# Mutating a nanobody against a blue copper protein

The target was a blue (type 1) copper domain-containing protein from Betaproteobacteria, possibly a single domain of it.

Target sequence: MQFKPAALTVKRGDRVVWVNRDVVPHNATADKAFASPAIAPGASWATTVSKPGQHAYVCTLHPMMKATLAVK

Starting nanobody: QVKLEESGGGLVQAGRSLRLSCAASEHLDNFDYVGWFRQAPGKERESVAVIKIKGDKTSYADSVKGRFTISRDNAKKTLYLQMNSLKPEDTAVYYCAAISLSPGAKASWGQGTQVTVSS

Here is the predicted structure of the unmutated complex.
């Protein structure tokens, strides 16, 4: 269970999509930037990212599941 | 907080079978998902077999399809994993987990049981 890619760079205003290809729910949660609901198996969730900087995020169901979103 | 306790692990030869059990402190119907996960040395924890409680739908990792079977006994509050045709690559610590999505998403984990498959 991991985010792929584990590091992604995007521009302010980009729409970022998380697709769950696992058989269990996951979420993508960055405390000060975004928090997805539970993303069911086979489902996706998207958000528009506007705050520049590096945002570490985790799946709160699987805390060892970590990644970084860098917003320019 | 639900307590989960795995049992049934051990050392077995390739081609043989094991059955894992997970005893829960509350009814399995209280959760949204229950399942088995595993972690081999130096690898990430991965999903093995899962029951989605609503609809009683089972799902399997591709690597275990046709060899492993997840089941449950609601009266005994117990989840099972029947592991047939075991391979050395099935060697891992096996974890039972219960997932609730409401009111906030959380997972409860057992402490794991070791399965070692020798060639």
């Amino acid at each position: 269970m991991q985010f792929k890619p584990a590091a992604l760079t995007v521009k302010r205003g980009d729409r970022v999509v998380w697709v769950n290809r696992d058989v269990v729910p996951h979420n993508a949660t960055a405390d000060k930037a975004f928090a997805s609901p539970a993303i069911a198996p086979g489902a996706s969730w998207a958000t528009t990212v506007s705050k520049p900087g590096q945002h570490a995020y985790v799946c709160t169901l699987h805390p060892m599941m970590k990644a970084t979103l860098a917003v320019k | 907080q639900v307590k989960l306790e795995e049992s049934g692990g051990g050392l077995v030869q390739a081609g043989r079978s094991l059955r894992l059990s997970c005893a829960a402190s509350e009814h399995l119907d209280n959760f949204d998902y229950v399942g088995w996960f595993r972690q081999a040395p130096g690898k990430e924890r991965e999903s093995v077999a899962v029951i989605k409680i609503k609809g009683d739908k089972t799902s399997y990792a591709d690597s275990v399809k046709g060899r492993f079977t997840i089941s449950r006994d609601n009266a005994k509050k117990t989840l099972y994993l029947q592991m047939n045709s075991l391979k050395p690559e099935d060697t891992a610590v096996y974890y039972c987990a219960a997932i609730s999505l409401s009111p906030g998403a959380k997972a409860s984990w057992g402490q794991g049981t070791q399965v070692t498959v020798s060639s």

All structures and binding outcomes here were computed, not measured. Residues are numbered sequentially along each chain, not by an antibody scheme.

The site lay in the target's loops. The nanobody's framework met the target's M1, Q2, D22, V24 and H62, while its CDRs covered a nonpolar surface formed by V23, V24, P25, A38 and L61. Every mutation below was in the binder and was compared with the current lead, initially the starting nanobody.

## Round 1: Y33→D/V50→I

Y33 in CDR1 rested on the target's P25, and V50 in CDR2 on its V23 and V24. The mutations left a weaker predicted binder, with no reliable pose. Aspartate probably suited the proline ring poorly, though isoleucine's extra bulk may also have mattered.

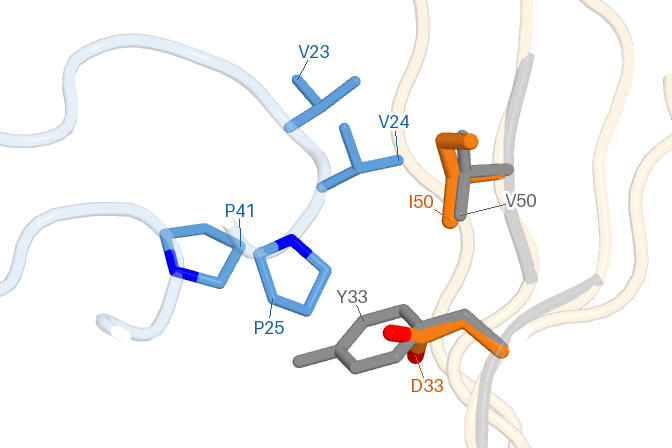
Y33→D/V50→I overlaid on the lead's pose near target V23, V24, P25 and P41, with old side chains gray, new ones orange and target residues blue. Each close-up shows one of several predicted models, with close polar atoms joined by dashes; some don't hold up in repeat predictions, and the text doesn't count them.

## Round 2: V50→N/L101→M

V50 touched the target's valines, and L101 in CDR3 lay against its P25 and A38. The prediction flagged an affinity loss. The variant could not be placed confidently, perhaps because a polar amide is costly to bury against valines.

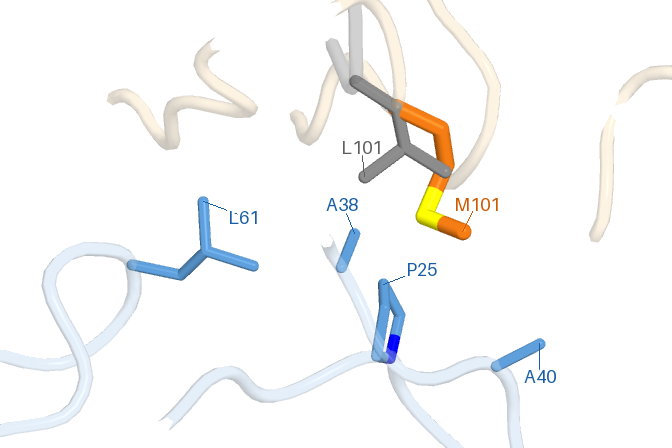
L101→M beside target P25, A38, A40 and L61.

## Round 3: Y33→I/I99→S

Y33 covered the target's P25, while I99 in CDR3 contacted its V24 and L61. Bearing these substitutions, the binder was predicted to bind less strongly. Its pose was uncertain. Both side chains shrank, which plausibly left the nonpolar patch underfilled.

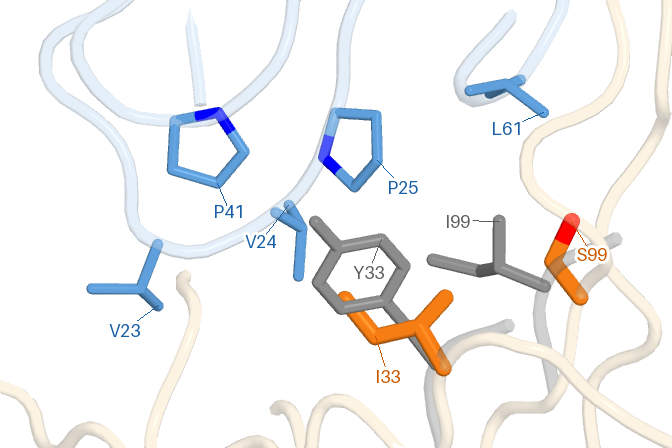
Y33→I/I99→S overlaid on the lead's pose near target V23, V24, P25, P41 and L61.

## Round 4: Y33→I/V50→M

These mutations again replaced the residues over the target's P25, V23 and V24. Predicted binding was impaired, and no dependable pose emerged. Both replacements were hydrophobic, suggesting that shape mattered as well as greasiness.

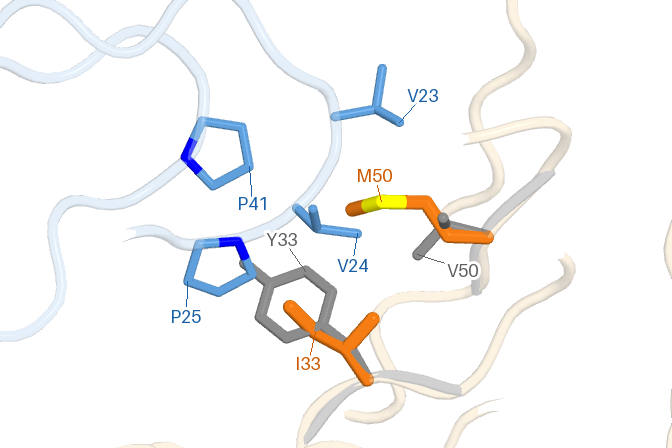
Y33→I/V50→M overlaid on the lead's pose near target V23, V24, P25 and P41.

## Round 5: Y33→N/V50→T/K106→Q

Y33 and V50 sat on the same target patch, and K106 in CDR3 only grazed the target's L61. The mutations left the binder weaker in the model, without a trustworthy pose. Asparagine and threonine may have brought too much polarity to a nonpolar surface.

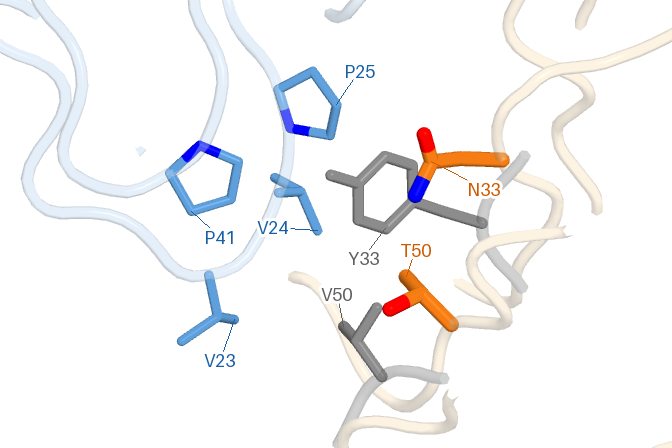
Y33→N/V50→T beside target V23, V24, P25 and P41.

## Round 6: I99→D/L101→I

I99 contacted the target's V24 and L61, and L101 its P25 and A38. The calculation pointed to an affinity loss and gave no clear placement. A carboxylate between valine and leucine would shed water with little compensation, making D99 the likelier cause.

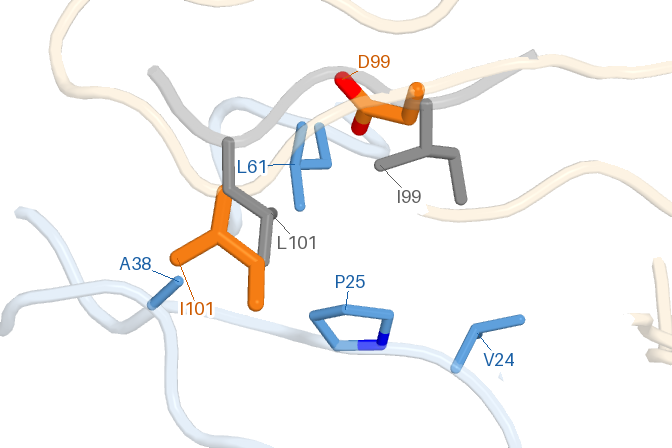
I99→D/L101→I overlaid on the lead's pose near target V24, P25, A38 and L61.

## Round 7: I99→Y/G104→R

I99 lay against the target's V24 and L61, whereas G104 in CDR3 made no lasting contact. With these substitutions, the binder was predicted to bind more strongly and became the current lead.

Y99 kept isoleucine's partners, reached the target's P25 and H62, and hydrogen-bonded to H62. A broad ring with a polar tip seems suited to a nonpolar patch edged by histidine. R104 found no steady partner, so the contacts pointed to tyrosine, although it was not tested alone.

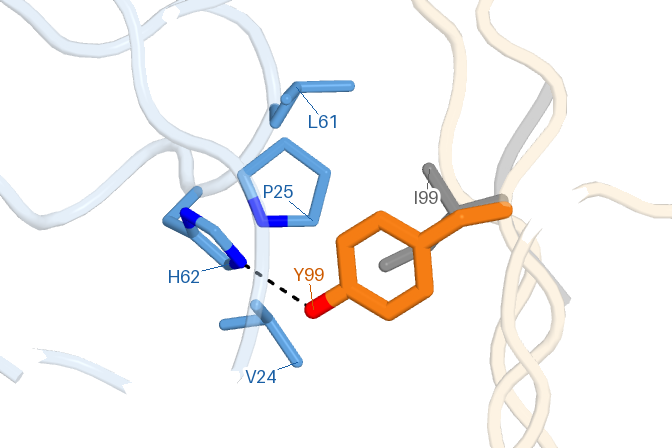
I99→Y beside target V24, P25, L61 and H62.

## Round 8: Y99→L/A107→P

Y99 spanned the target's V24, P25, L61 and H62, and A107 in CDR3 now only brushed L61. Predicted binding was greatly impaired, and the pose became unreliable. Leucine lacks tyrosine's reach and hydroxyl, and proline may have distorted the loop.

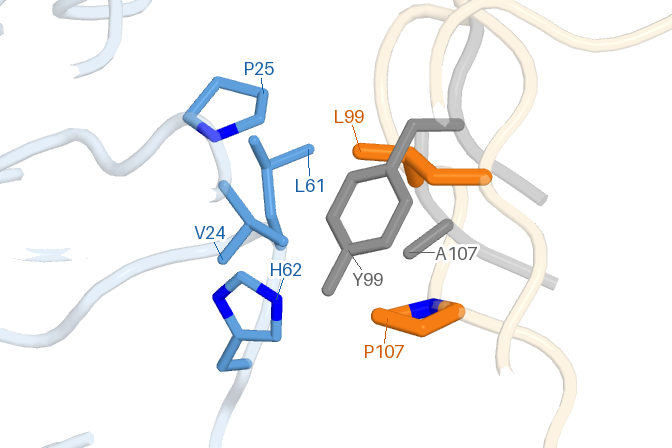
Y99→L/A107→P beside target V24, P25, L61 and H62.

## Round 9: V50→A/K106→P

V50 contacted the target's V23 and V24, while K106 skimmed its L61. The mutations left a far stronger predicted binder, which became the current lead.

A50 touched only V23, and P106 lightly met the target's T60, L61 and P63. The binder's R104 now hydrogen-bonded to target T29 and the S36 backbone, and through its own backbone to T60. Packing was lost between binder R45 and target M1, L101 and P25, and A105 and L61. Alanine may have relieved crowding while proline stiffened CDR3, but neither was isolated.

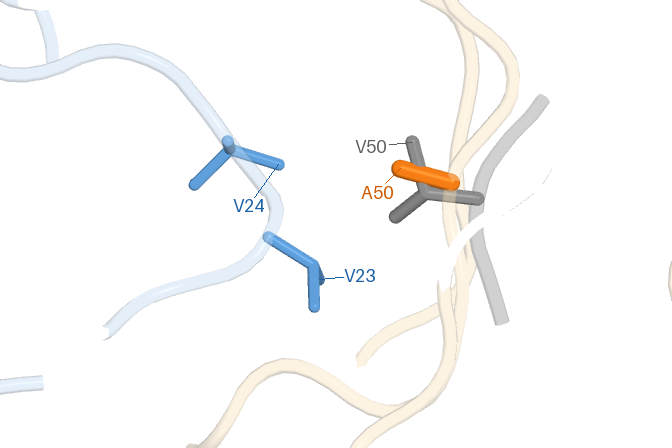
V50→A beside target V23 and V24.

## Round 10: R104→G/P106→K

R104 bonded to the target's T29, S36 and T60, and P106 sat lightly by T60, L61 and P63. The prediction flagged a large affinity loss.

G104 had no stable contact, K106 grazed L61, and the backbone hydrogen bond between binder A107 and target L61 disappeared. Renewed packing by the binder's R45 and L101 did not compensate. A50 was still present, so the lead's advantage apparently depended on this CDR3 segment.

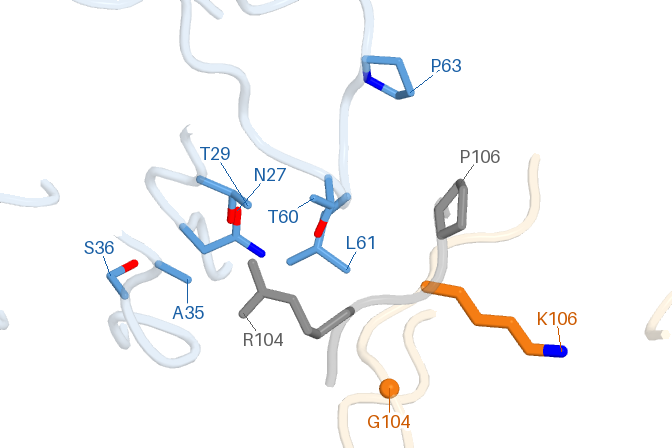
R104→G/P106→K beside target N27, T29, S36, T60, L61 and P63.

## Round 11: A50→P/A107→D

A50 touched the target's V23, and A107 made its backbone hydrogen bond with L61. So substituted, the binder was expected to bind far less strongly. No convincing pose was found. Proline could have disrupted the strand at position 50, and aspartate would have put a charge beside the target's leucine.

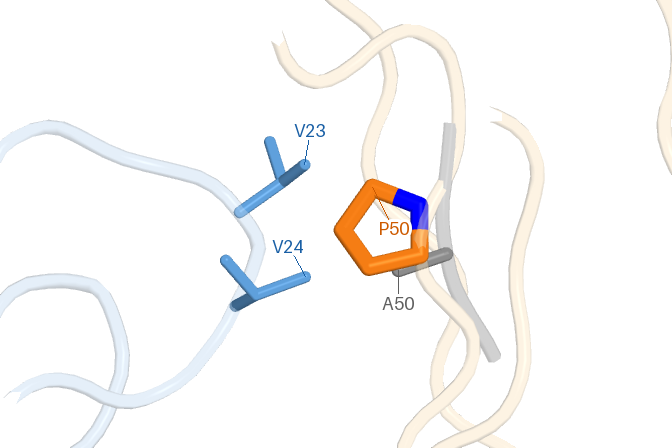
A50→P overlaid on the lead's pose near target V23 and V24.

## Round 12: Y33→H/P103→S/R104→L

Y33 now lay on the target's P25 and P41. P103 in CDR3 brushed its N27, A38 and L61, and R104 bonded to T29, S36 and T60. Modelled binding was severely impaired, with no secure pose. A smaller ring, a looser loop and the loss of arginine's polar tip could each have contributed.

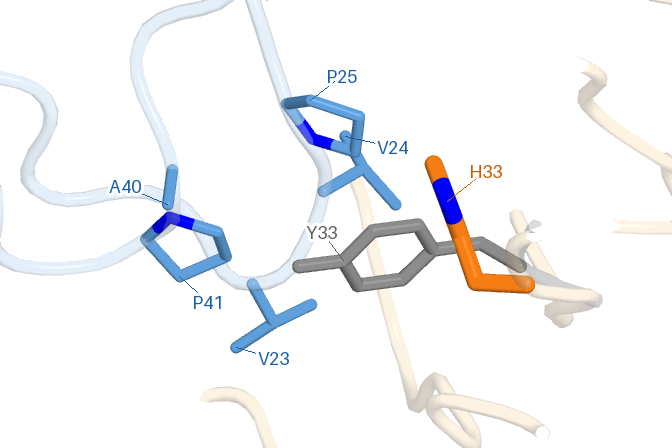
Y33→H overlaid on the lead's pose near target V23, V24, P25, A40 and P41.

## Round 13: A50→S/Y99→F/R104→S

A50 met the target's V23, Y99 covered V24, P25, L61 and H62, and R104 reached T29, S36 and T60. The mutations left a much weaker predicted binder.

S50 hydrogen-bonded to the V23 backbone and S104 to T60, and the binder's R45 and L101 regained packing. However, F99 lost H62 entirely, position 104 lost T29 and S36, and Y33 left the target's P41. Tyrosine's hydroxyl may therefore matter, though the other mutations cloud that inference.

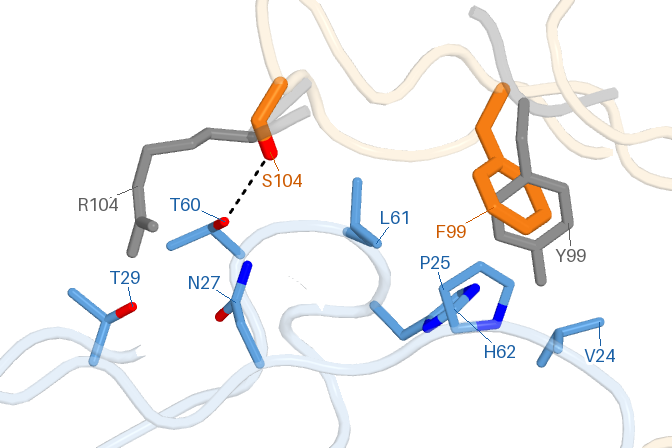
Y99→F/R104→S beside target V24, P25, N27, T29, T60, L61 and H62.

## Round 14: P103→R/R104→G

P103 grazed the target's N27, A38 and L61, while R104 bonded to T29, S36 and T60. The model indicated an affinity loss.

R103 found no consistent partner and G104 only skimmed T60, although the binder's L101 gained contact with target P25 and L61. Moving arginine back one position apparently could not reproduce its hydrogen bonds.

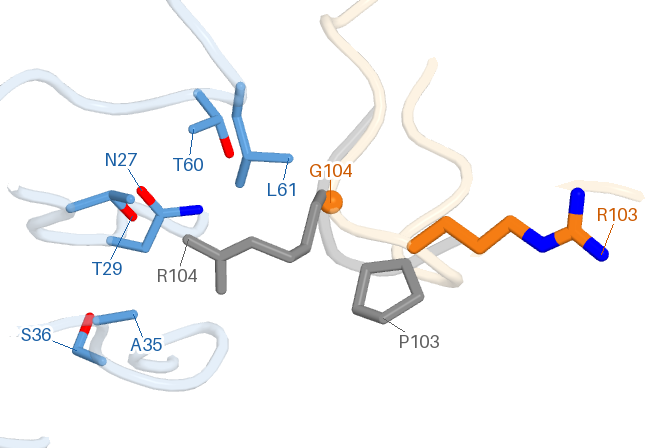
P103→R/R104→G beside target N27, T29, S36, T60 and L61.

## Round 15: D29→S/S59→A/R104→Q

The binder's D29 in CDR1 had no steady contact, S59 in CDR2 touched the target's V23, and R104 bonded to target T29, S36 and T60. Bearing these substitutions, the binder was predicted to bind more strongly and became the current lead.

S29 stayed clear of the target, and A59 kept V23. Q104 hydrogen-bonded to the target's N27 and lay against N27 and A38. The binder's E44 gained a hydrogen bond to target Q2, and L101 settled on P25 and A38. Glutamine probably offered an alternative polar anchor, and alanine may suit valine better than serine does, but the credit cannot be divided.

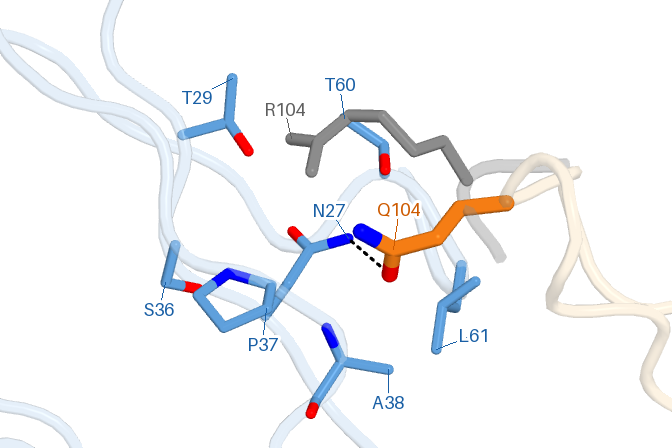
R104→Q beside target N27, T29, S36, A38 and T60.

## Round 16: Y33→F/A59→L

Y33 rested on the target's P25 and P41, and A59 on its V23. Predicted binding was impaired. F33 kept both prolines, and L59 added P41 to its V23 contact, so the contacts do not explain the decline.

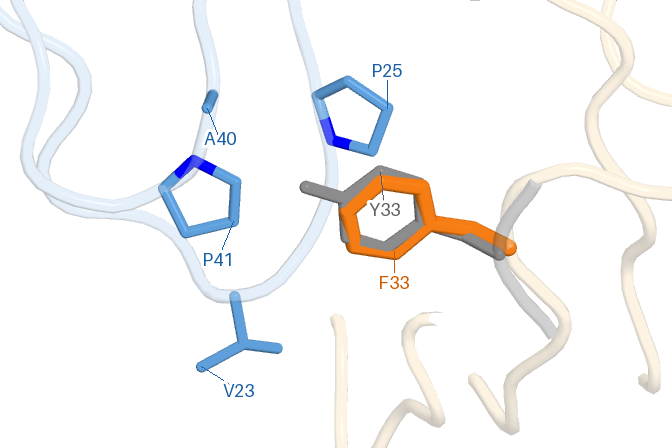
Y33→F beside target V23, P25, A40 and P41.

## The final design

The round 15 variant was best overall, with a confidently modelled interface and far stronger predicted binding than the start. It carried D29→S/V50→A/S59→A/I99→Y/G104→Q/K106→P.

Final nanobody: QVKLEESGGGLVQAGRSLRLSCAASEHLSNFDYVGWFRQAPGKERESVAAIKIKGDKTAYADSVKGRFTISRDNAKKTLYLQMNSLKPEDTAVYYCAAYSLSPQAPASWGQGTQVTVSS

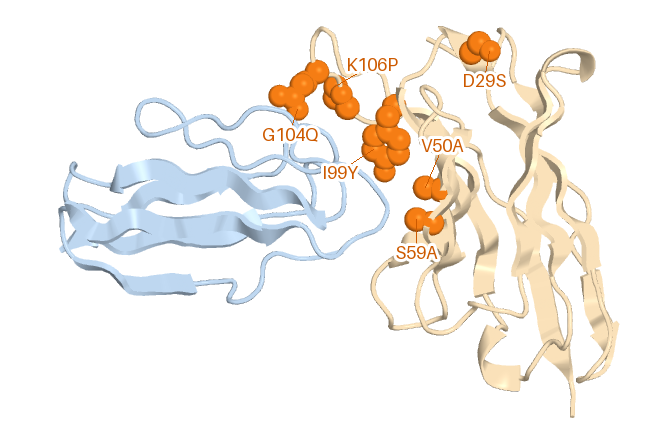
The final complex, with the target pale blue, the binder pale orange and side chains differing from the start as orange spheres.

## What this target wants

The predictions favor tyrosine at binder position 99, covering the target's V24, P25 and L61 and hydrogen-bonding to H62. They also favor keeping Y33 on the target's P25 and P41, L101 on its P25, A38 and L61, and small nonpolar alanines at 50 and 59 against its V23.

Position 104 appears to need a long polar side chain, either glutamine for the target's N27 or arginine for its T29 and S36. Proline at 106 accompanied the backbone bond between binder A107 and target L61. The framework, never mutated, completed the interface: F37, R45 and W109 met the target's M1, E44 bonded to its Q2, and S47 to its D22.

The predictions argue against replacing Y33 or Y99, putting bulky or polar residues at 50, placing aspartate against the nonpolar patch, or trimming 104 to glycine or serine. Because every round combined mutations, these preferences remain inferences.